A cysteine sits among isoleucines and charged side chains on a largely helical face of the target, the Sulfolobus virus coat protein C-terminal domain-containing protein from unclassified Thermoproteus. The binder is an antibody Fv. Every structure and binding effect here is computed, and none is measured.

Target: MPKRKAPDNLVGETISRILDRCGVAGPMRATYHGFGRKIWSIAQKHGDQSSINDAIAQYQTHYGANPEILKIITESLLKLNYT

Starting binder: VH: QVQLQESGPGLVKPSETLSLTCTVSGGSIEEDERWYGWIRQPPGKGLEWIGSIFNDVYTTYNPSLKSRVTISVDTSKNQFSLKMNSMTAADTAVYYCARLGARLHPYNPSKLTKWFEYWGQGTLVTVSS VL: QSALTQPPSVSGAPGQRVAISCTGSSANIGAGNEVHWYQQLPRTAPKLLIYGNSERASGVPDRFSGSQSGTSASLVITGLQPEDEADYFCQSYDNSLSAQVFGTGTKVTVL

The two are predicted to dock like this:
Amino acid sequence: MPKRKAPDNLVGETISRILDRCGVAGPMRATYHGFGRKIWSIAQKHGDQSSINDAIAQYQTHYGANPEILKIITESLLKLNYT
Amino acid sequence: QVQLQESGPGLVKPSETLSLTCTVSGGSIEEDERWYGWIRQPPGKGLEWIGSIFNDVYTTYNPSLKSRVTISVDTSKNQFSLKMNSMTAADTAVYYCARLGARLHPYNPSKLTKWFEYWGQGTLVTVSS
Amino acid sequence: QSALTQPPSVSGAPGQRVAISCTGSSANIGAGNEVHWYQQLPRTAPKLLIYGNSERASGVPDRFSGSQSGTSASLVITGLQPEDEADYFCQSYDNSLSAQVFGTGTKVTVL
């Protein structure tokens, strides 16, 4: 199926709502937005689960990001990419 | 104000499957990016978390129940549901749906804490022949 | 069996102070997992009182307070009123069980 390209502001807005609901403040917001942009880029290039798993591990290990929030952002952006 | 209402049968036969639905009003499951969950309470006893779902994209379950529980969302009806297979008398309880609040721990931002912010009124489910 | 233990009951006269303990372990409260508290009036659903160890939910009077230390948490009710007669439950996350867990519950009786 042809995939619909979401506008950049919708991707950022989706991430921001997730972060608001999880009480994420301060510099960690930029960290999660960086993660979301990386996942969006992987999804736009038909990247595989291995690339997504590597990104999750990188952000968890190197930035102390919460793995549950990383998974929620991932699944939300993958859904947005295919609808 | 968000409101939650459980619906489903009050009586289930042993070995059969329980299906419960929670209708959300005053909010949108699809748009609100929230955690929703199910909790149960046997009569005169304590509370047991069954599982939770974030929007329609991410589900977690109590490992003690995971093998027979499914939580799902119908965004078009603004509902989420609980399916529990292989019911026994031990599963007789009041079943609650809830919307969760969540936050990162203020001093350990790798930890996400969750609480049950709004509860439905509960529905008694009896498992009996 | 229970990851979070509470006294079965506590009582106090109107105007007095009662405290309810929630005793956990290194797998839950002692791991830094926050504690939340619920009031359950007779024949009703639980209602959130305290989240994040000490934050009062909207509309909850300041005579309800929560604290955490070590592997335990405490809910304190000051100025006890007849409407405070209810069951109270603590809740946290248990790393060993990989589950949200509730305390065993405490019945508060107003004398």
């Amino acid at each position: 199926m042809p995939k619909r390209k979401a506008p950049d502001n919708l991707v950022g807005e989706t991430i921001s709502r997730i972060l608001d609901r999880c009480g994420v403040a301060g510099p960690m917001r930029a960290t999660y937005h960086g993660f979301g942009r990386k996942i969006w880029s992987i999804a736009q290039k038909h990247g595989d689960q291995s690339s997504i798993n590597d990104a999750i591990a990188q952000y968890q290990t190197h930035y102390g990001a919460n793995p549950e929030i990383l998974k929620i952002i991932t699944e939300s952006l993958l859904k947005l990419n295919y609808t | 104000q968000v409101q939650l209402q459980e619906s489903g049968p009050g009586l289930v036969k042993p070995s059969e499957t329980l299906s419960l639905t929670c209708t959300v009003s005053g909010g949108s499951i699809e748009e609100d990016e929230r955690w929703y969950g199910w909790i149960r309470q046997p009569p005169g006893k304590g509370l047991e978390w069954i599982g939770s779902i974030f929007n329609d994209v991410y589900t977690t379950y109590n490992p003690s129940l995971k093998s027979r529980v499914t939580i799902s969302v119908d965004t078009s009806k603004n509902q989420f549901s609980l399916k529990m297979n292989s019911m026994t008398a031990a599963d007789t309880a009041v079943y609650y749906c809830a919307r969760l609040g969540a936050r990162l721990h203020p001093y350990n931002p790798s930890k996400l804490t969750k609480w049950f912010e709004y509860w439905g009124q509960g529905t008694l489910v009896t498992v009996s022949s | 069996q229970s990851a979070l233990t509470q006294p079965p009951s506590v009582s106090g006269a109107p105007g007095q102070r009662v405290a309810i303990s929630c005793t956990g372990s290194s797998a839950n409260i002692g791991a830094g997992n926050e504690v939340h508290w619920y009031q359950q009036l007779p024949r009703t659903a639980p209602k959130l009182l305290i989240y994040g160890n000490s934050e009062r939910a909207s509309g909850v009077p300041d005579r309800f307070s929560g604290s955490q230390s070590g592997t335990s948490a405490s809910l304190v009710i000051t100025g006890l009123q007849p409407e405070d007669e209810a069951d109270y439950f603590c809740q946290s996350y248990d790393n060993s069980l990989s589950a949200q867990v509730f305390g065993t519950g405490t019945k508060v009786t107003v004398l």

H: and L: mark the binder's heavy and light chains, each numbered sequentially, and residues without a prefix belong to the target. The starting binder, which serves as the first lead, meets R17 and R21 with CDR-H1, the helix from E68 to K79 with CDR-H2, and the cysteine, C22, with CDR-H3.

## Design 1

Adding H:W35→Y, H:D56→W and H:R103→Y should leave predicted binding about the same, so the starting binder stays. In CDR-H1, the tyrosine trades tryptophan's contact with E68 and I72 for contact with C22 and a hydrogen bond to E68. H:W56 rests against K79 in place of a salt bridge, and position H:103 still only grazes the target. Gains and losses may cancel.

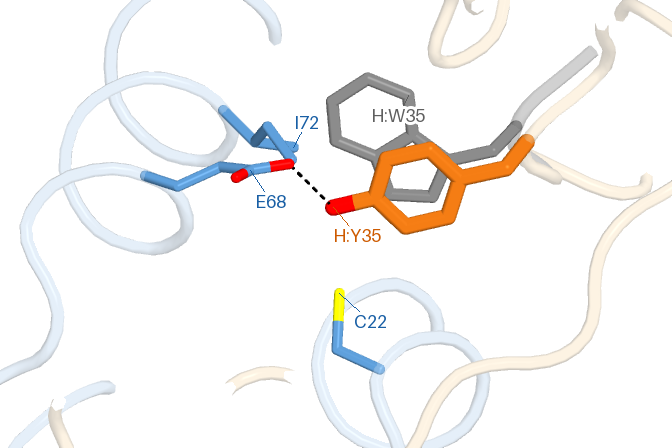
H:W35→Y beside C22, E68 and I72, with the old side chain gray, the new one orange and target residues blue. These views use one predicted model apiece and draw its polar contacts as dashes; the discussion ignores those that don't recur across predictions.

## Design 2

With H:W35→I, H:Y58→N and H:A102→D, the variant is a far weaker predicted binder than the current lead. It has no reliable modelled placement, so its contacts cannot be read. Removing both rings that cover E68 and I72 is a plausible cause, though the new charge near C22 may also matter.

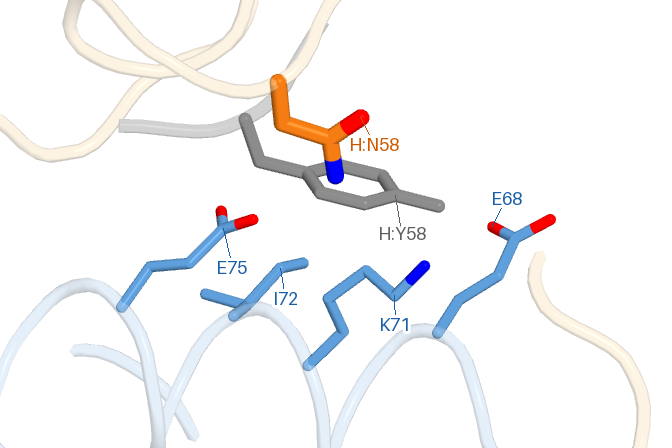
H:Y58→N with E68, K71, I72 and E75.

## Design 3

The edits are H:W35→F and H:P109→H; predicted affinity increases, and this becomes the current lead. The smaller ring keeps I72 and lets go of E68, which now hydrogen-bonds to H:Y58. In CDR-H3, proline only brushed Y32 and G64, whereas H:H109 makes a backbone hydrogen bond to N66. H:V57 also settles against S76 and K79. Either edit could be responsible.

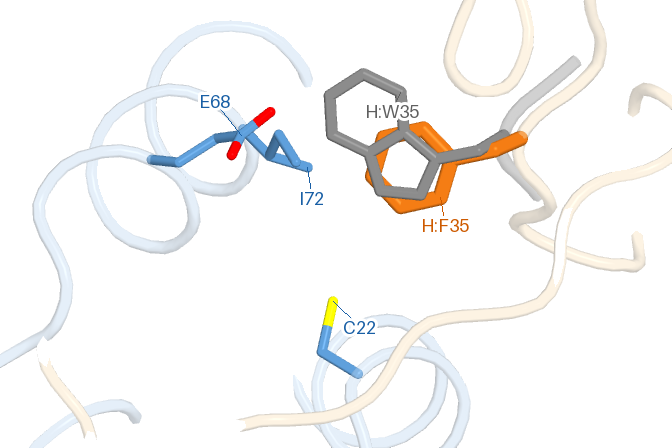
H:W35→F with C22, E68 and I72.

## Design 4

Adding H:F35→Y and H:F54→M is expected to make binding much weaker. H:Y35 hydrogen-bonds to E68 but leaves I72, and H:Y58 loses its own bond to E68. In CDR-H2, methionine keeps I72 without reaching I18 as phenylalanine did. Since H:Y35 was tolerated in design 1, suspicion leans toward poorer coverage of the isoleucine pair.

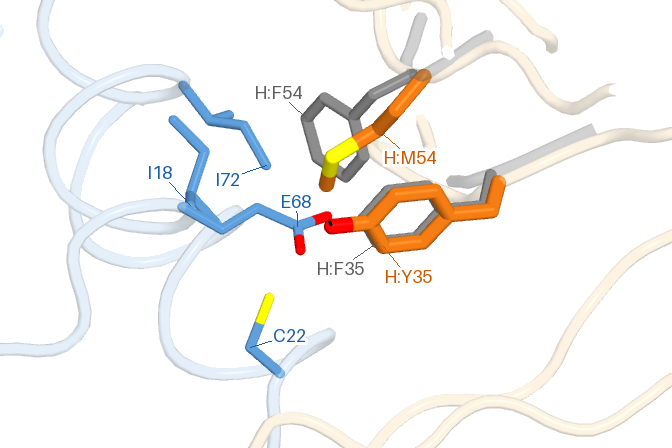
H:F35→Y and H:F54→M with I18, C22, E68 and I72.

## Design 5

A variant with H:D32→S, H:L104→F and H:K111→R is modelled as a much weaker binder than the current lead. H:S32 loses the backbone hydrogen bond to R21, and position H:111 remains marginal. H:F104 keeps leucine's contacts with V24, N66 and I69 and its backbone bond to C22, but H:H109 and H:Y58 lose their hydrogen bonds. The larger ring may displace its neighbours, although no edit is isolated.

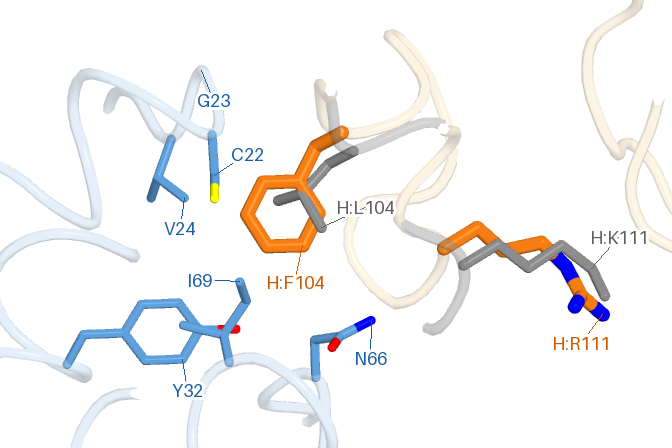
H:L104→F and H:K111→R with C22, G23, V24, Y32, N66 and I69.

## Design 6

Here the edits are H:F54→Y, H:Y58→S and H:L112→D; computed affinity decreases. The binder shifts on the target. H:Y54 loses I18, while H:S58 keeps I72 and hydrogen-bonds to E75 but gives up E68 and K71. In CDR-H3, leucine lay against C22 and E68; aspartate bonds to N66 but brings a negative charge close to E68, which probably repels it.

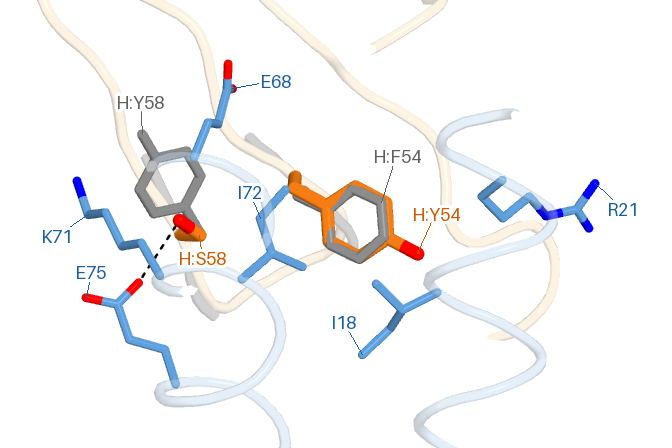
H:Y58→S and H:F54→Y with I18, R21, E68, K71, I72 and E75.

## Design 7

Adding H:L112→E alone is predicted to weaken binding greatly. No dependable bound arrangement emerges. As with aspartate, the likely problem is an acid placed beside E68, where leucine offered a nonpolar surface to C22.

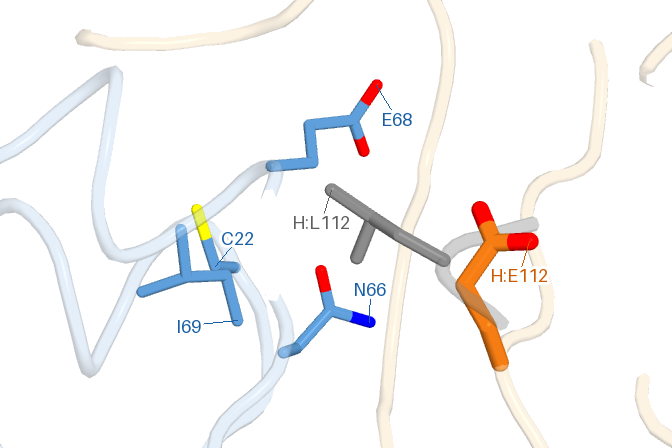
H:L112→E with C22, N66, E68 and I69.

## Design 8

As a variant of the current lead, H:Y58→I is predicted to bind about equally well, and it is not kept. Isoleucine retains K71 and I72, adds E75, and drops all contact with E68. This suggests that nonpolar bulk along the helix suffices, without the ring or its hydrogen bond.

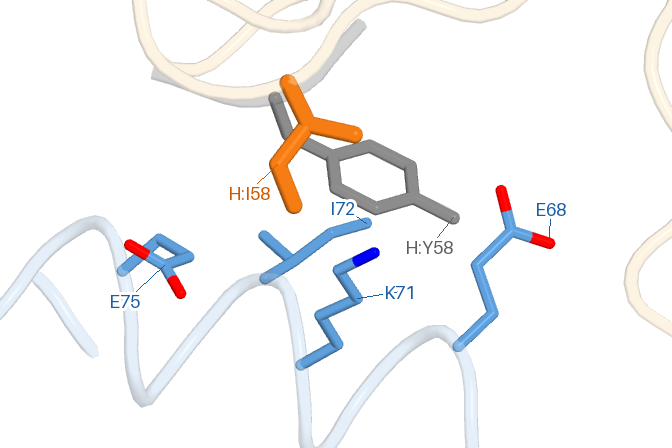
H:Y58→I with E68, K71, I72 and E75.

## Design 9

The edit is H:E33→Y; modelled affinity increases, making this the current lead. Glutamate lay along R17 and formed a salt bridge with it. Tyrosine still lies against R17 and extends to T14 and I18. Covering that broader surface apparently outweighs an exposed ion pair, for which water competes.

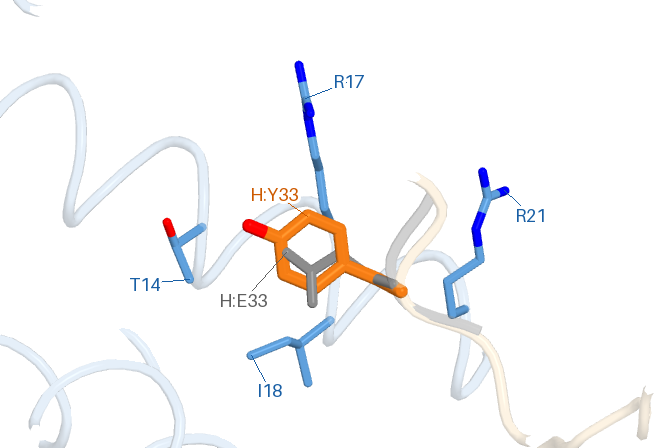
H:E33→Y with T14, R17, I18 and R21.

## Design 10

Adding L:Q100→E should make no real difference to predicted binding, and the edit is dropped. Neither side chain at this CDR-L3 position makes lasting contact with the target, so the charge probably has little to act on.

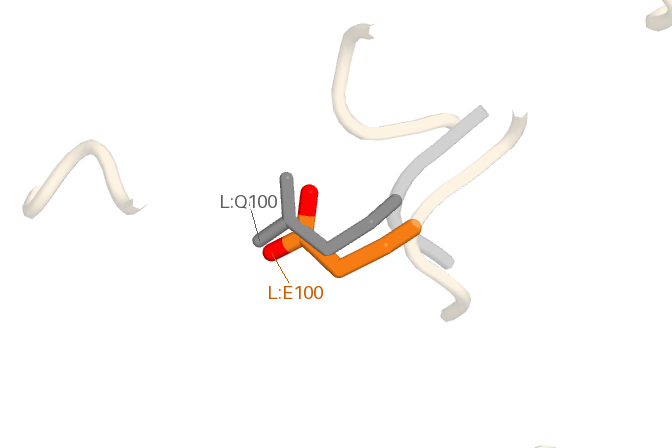
L:Q100→E, with no target residue close enough to draw.

## Design 11

Carrying H:Y33→Q, H:F35→I and H:A102→Y, the variant is a far weaker computed binder than the current lead. Glutamine meets R17 and R21 but abandons T14 and I18. H:I35 falls away from I72, and H:F54 loses I18. H:Y102 presses against R21 and C22, which alanine only skimmed, but this seems too little to offset the uncovered isoleucines.

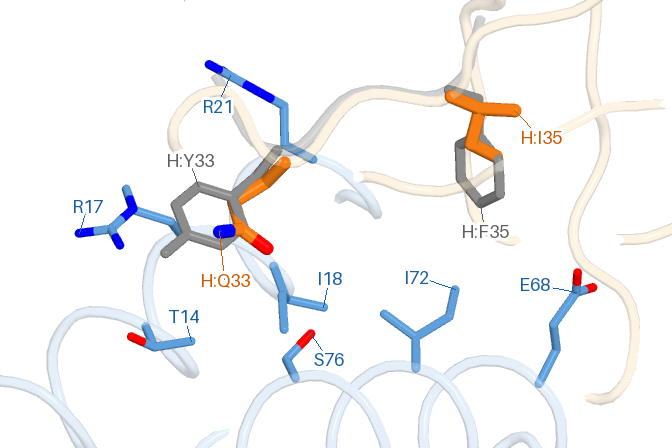
H:Y33→Q and H:F35→I with T14, R17, I18, R21, E68, I72 and S76.

## Design 12

The edits are H:R34→A, H:H105→N and H:T113→V; predicted affinity increases, and all three pass into the current lead. Alanine keeps contact with R21 without arginine's like charge. H:Y33 gains a backbone hydrogen bond to R21, and H:L112 reaches I69. The other two edited positions stay off the target, so relief of repulsion is the simplest reading. It remains unproven, particularly as H:R99 now sits near R21.

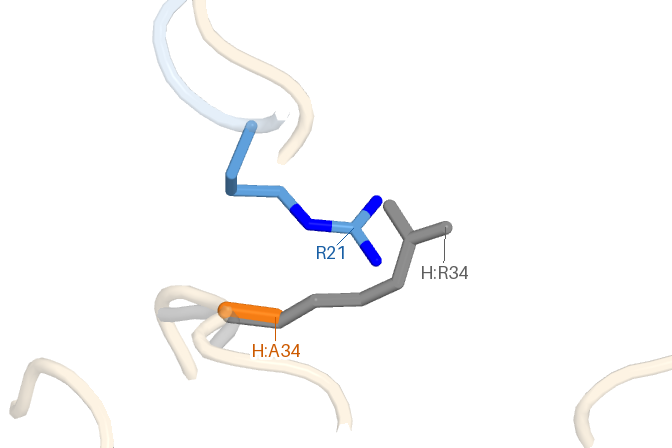
H:R34→A with R21.

## Design 13

Adding H:H109→I is expected to make binding weaker. In the current lead the histidine ring rests on M28. Isoleucine preserves the backbone hydrogen bond to N66 but loses M28, which probably accounts for the drop. A restored bond from H:Y58 to E68 does not make up for it.

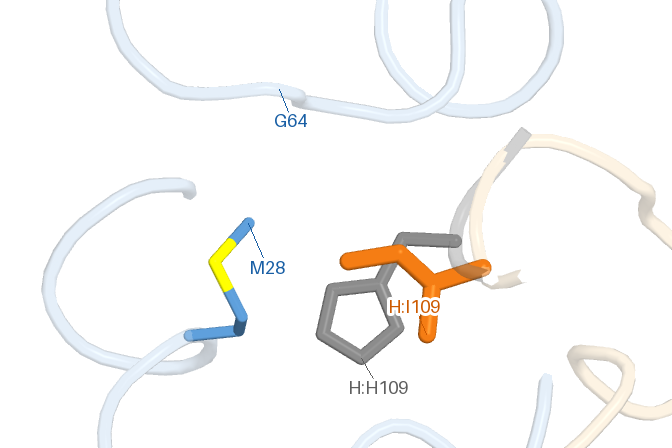
H:H109→I with M28 and G64.

## Design 14

As a variant of the current lead, H:H109→Y is an equally effective binder by prediction, so histidine stays. Tyrosine keeps both the M28 contact and the backbone bond to N66. Taken with design 13, this suggests that a flat ring suits the methionine better than a branched aliphatic side chain.

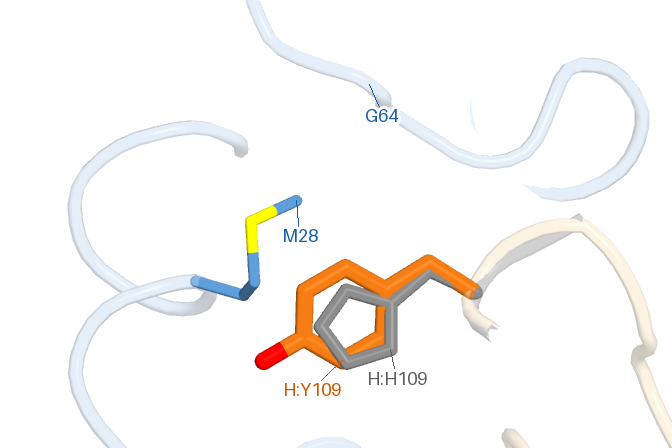
H:H109→Y with M28 and G64.

## Design 15

With H:F54→A, H:R99→G and H:S110→D, computed affinity decreases. Alanine touches I72 but cannot span to I18. Glycine removes the like charge near R21, and H:D110 retains serine's backbone bond to N66. H:Y33 loses its bond to R21, and H:V57 leaves K79. Any electrostatic relief seems outweighed, perhaps by the missing ring or a more flexible CDR-H3.

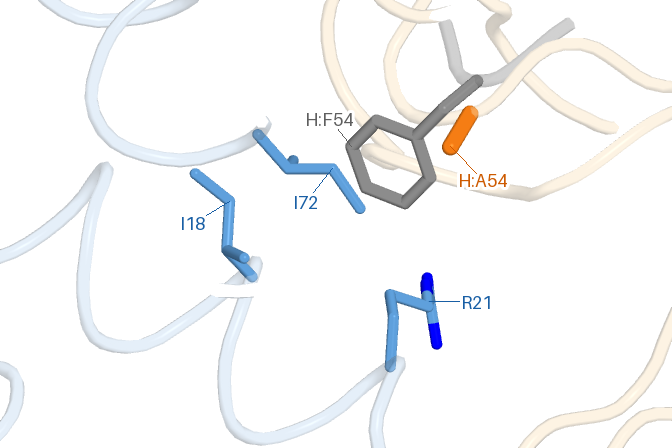
H:F54→A with I18, R21 and I72.

## Design 16

Adding H:L104→P and H:L112→F is predicted to make binding far weaker. Proline, which has no amide hydrogen and restricts the backbone, loses the bond to C22 along with N66 and I69, touching only G23 and V24. H:F112 keeps leucine's contacts and adds N66, while H:Y33 and H:H109 lose their backbone bonds. The proline is the likelier cause, though crowding by the ring is possible.

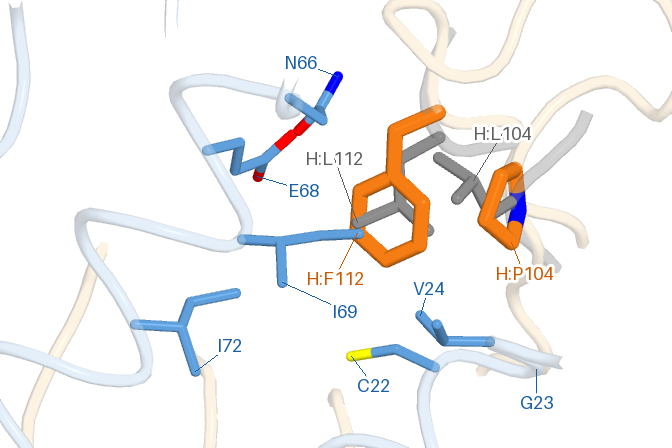
H:L104→P and H:L112→F with C22, G23, V24, N66, E68, I69 and I72.

## What the target wants

Design 12 is the best overall, with far stronger predicted binding than the start. It carries H:E33→Y, H:R34→A, H:W35→F, H:H105→N, H:P109→H and H:T113→V.

Final binder: VH: QVQLQESGPGLVKPSETLSLTCTVSGGSIEEDYAFYGWIRQPPGKGLEWIGSIFNDVYTTYNPSLKSRVTISVDTSKNQFSLKMNSMTAADTAVYYCARLGARLNPYNHSKLVKWFEYWGQGTLVTVSS VL: QSALTQPPSVSGAPGQRVAISCTGSSANIGAGNEVHWYQQLPRTAPKLLIYGNSERASGVPDRFSGSQSGTSASLVITGLQPEDEADYFCQSYDNSLSAQVFGTGTKVTVL

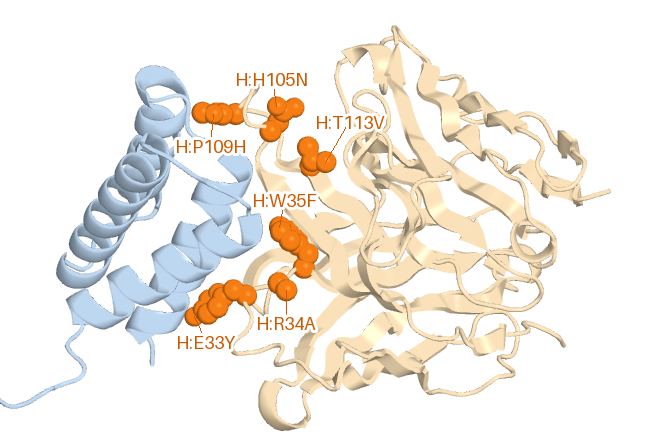
The final complex, with the target pale blue, the binder pale orange and the changed side chains as orange spheres.

The predictions favor a heavy-chain interface that covers the target's nonpolar patches. Tyrosine at H:33 spans T14, R17 and I18, and phenylalanines at H:35 and H:54 cover I72, the latter also reaching I18. Every design that replaces H:F54 fares worse, though always alongside other edits. H:58 accepts tyrosine or isoleucine, and H:109 prefers a ring against M28.

Around C22 and I69, the predictions favor leucines at H:104 and H:112. The best design also keeps backbone hydrogen bonds to R21, C22 and N66, and salt bridges from H:D56 to K79 and H:K114 to E68.

The clearest thing to avoid is an acid at H:112, beside E68. More tentatively, the predictions favor a small neutral residue over arginine at H:34, next to R21, and argue against isoleucine at H:35 and proline or phenylalanine at H:104.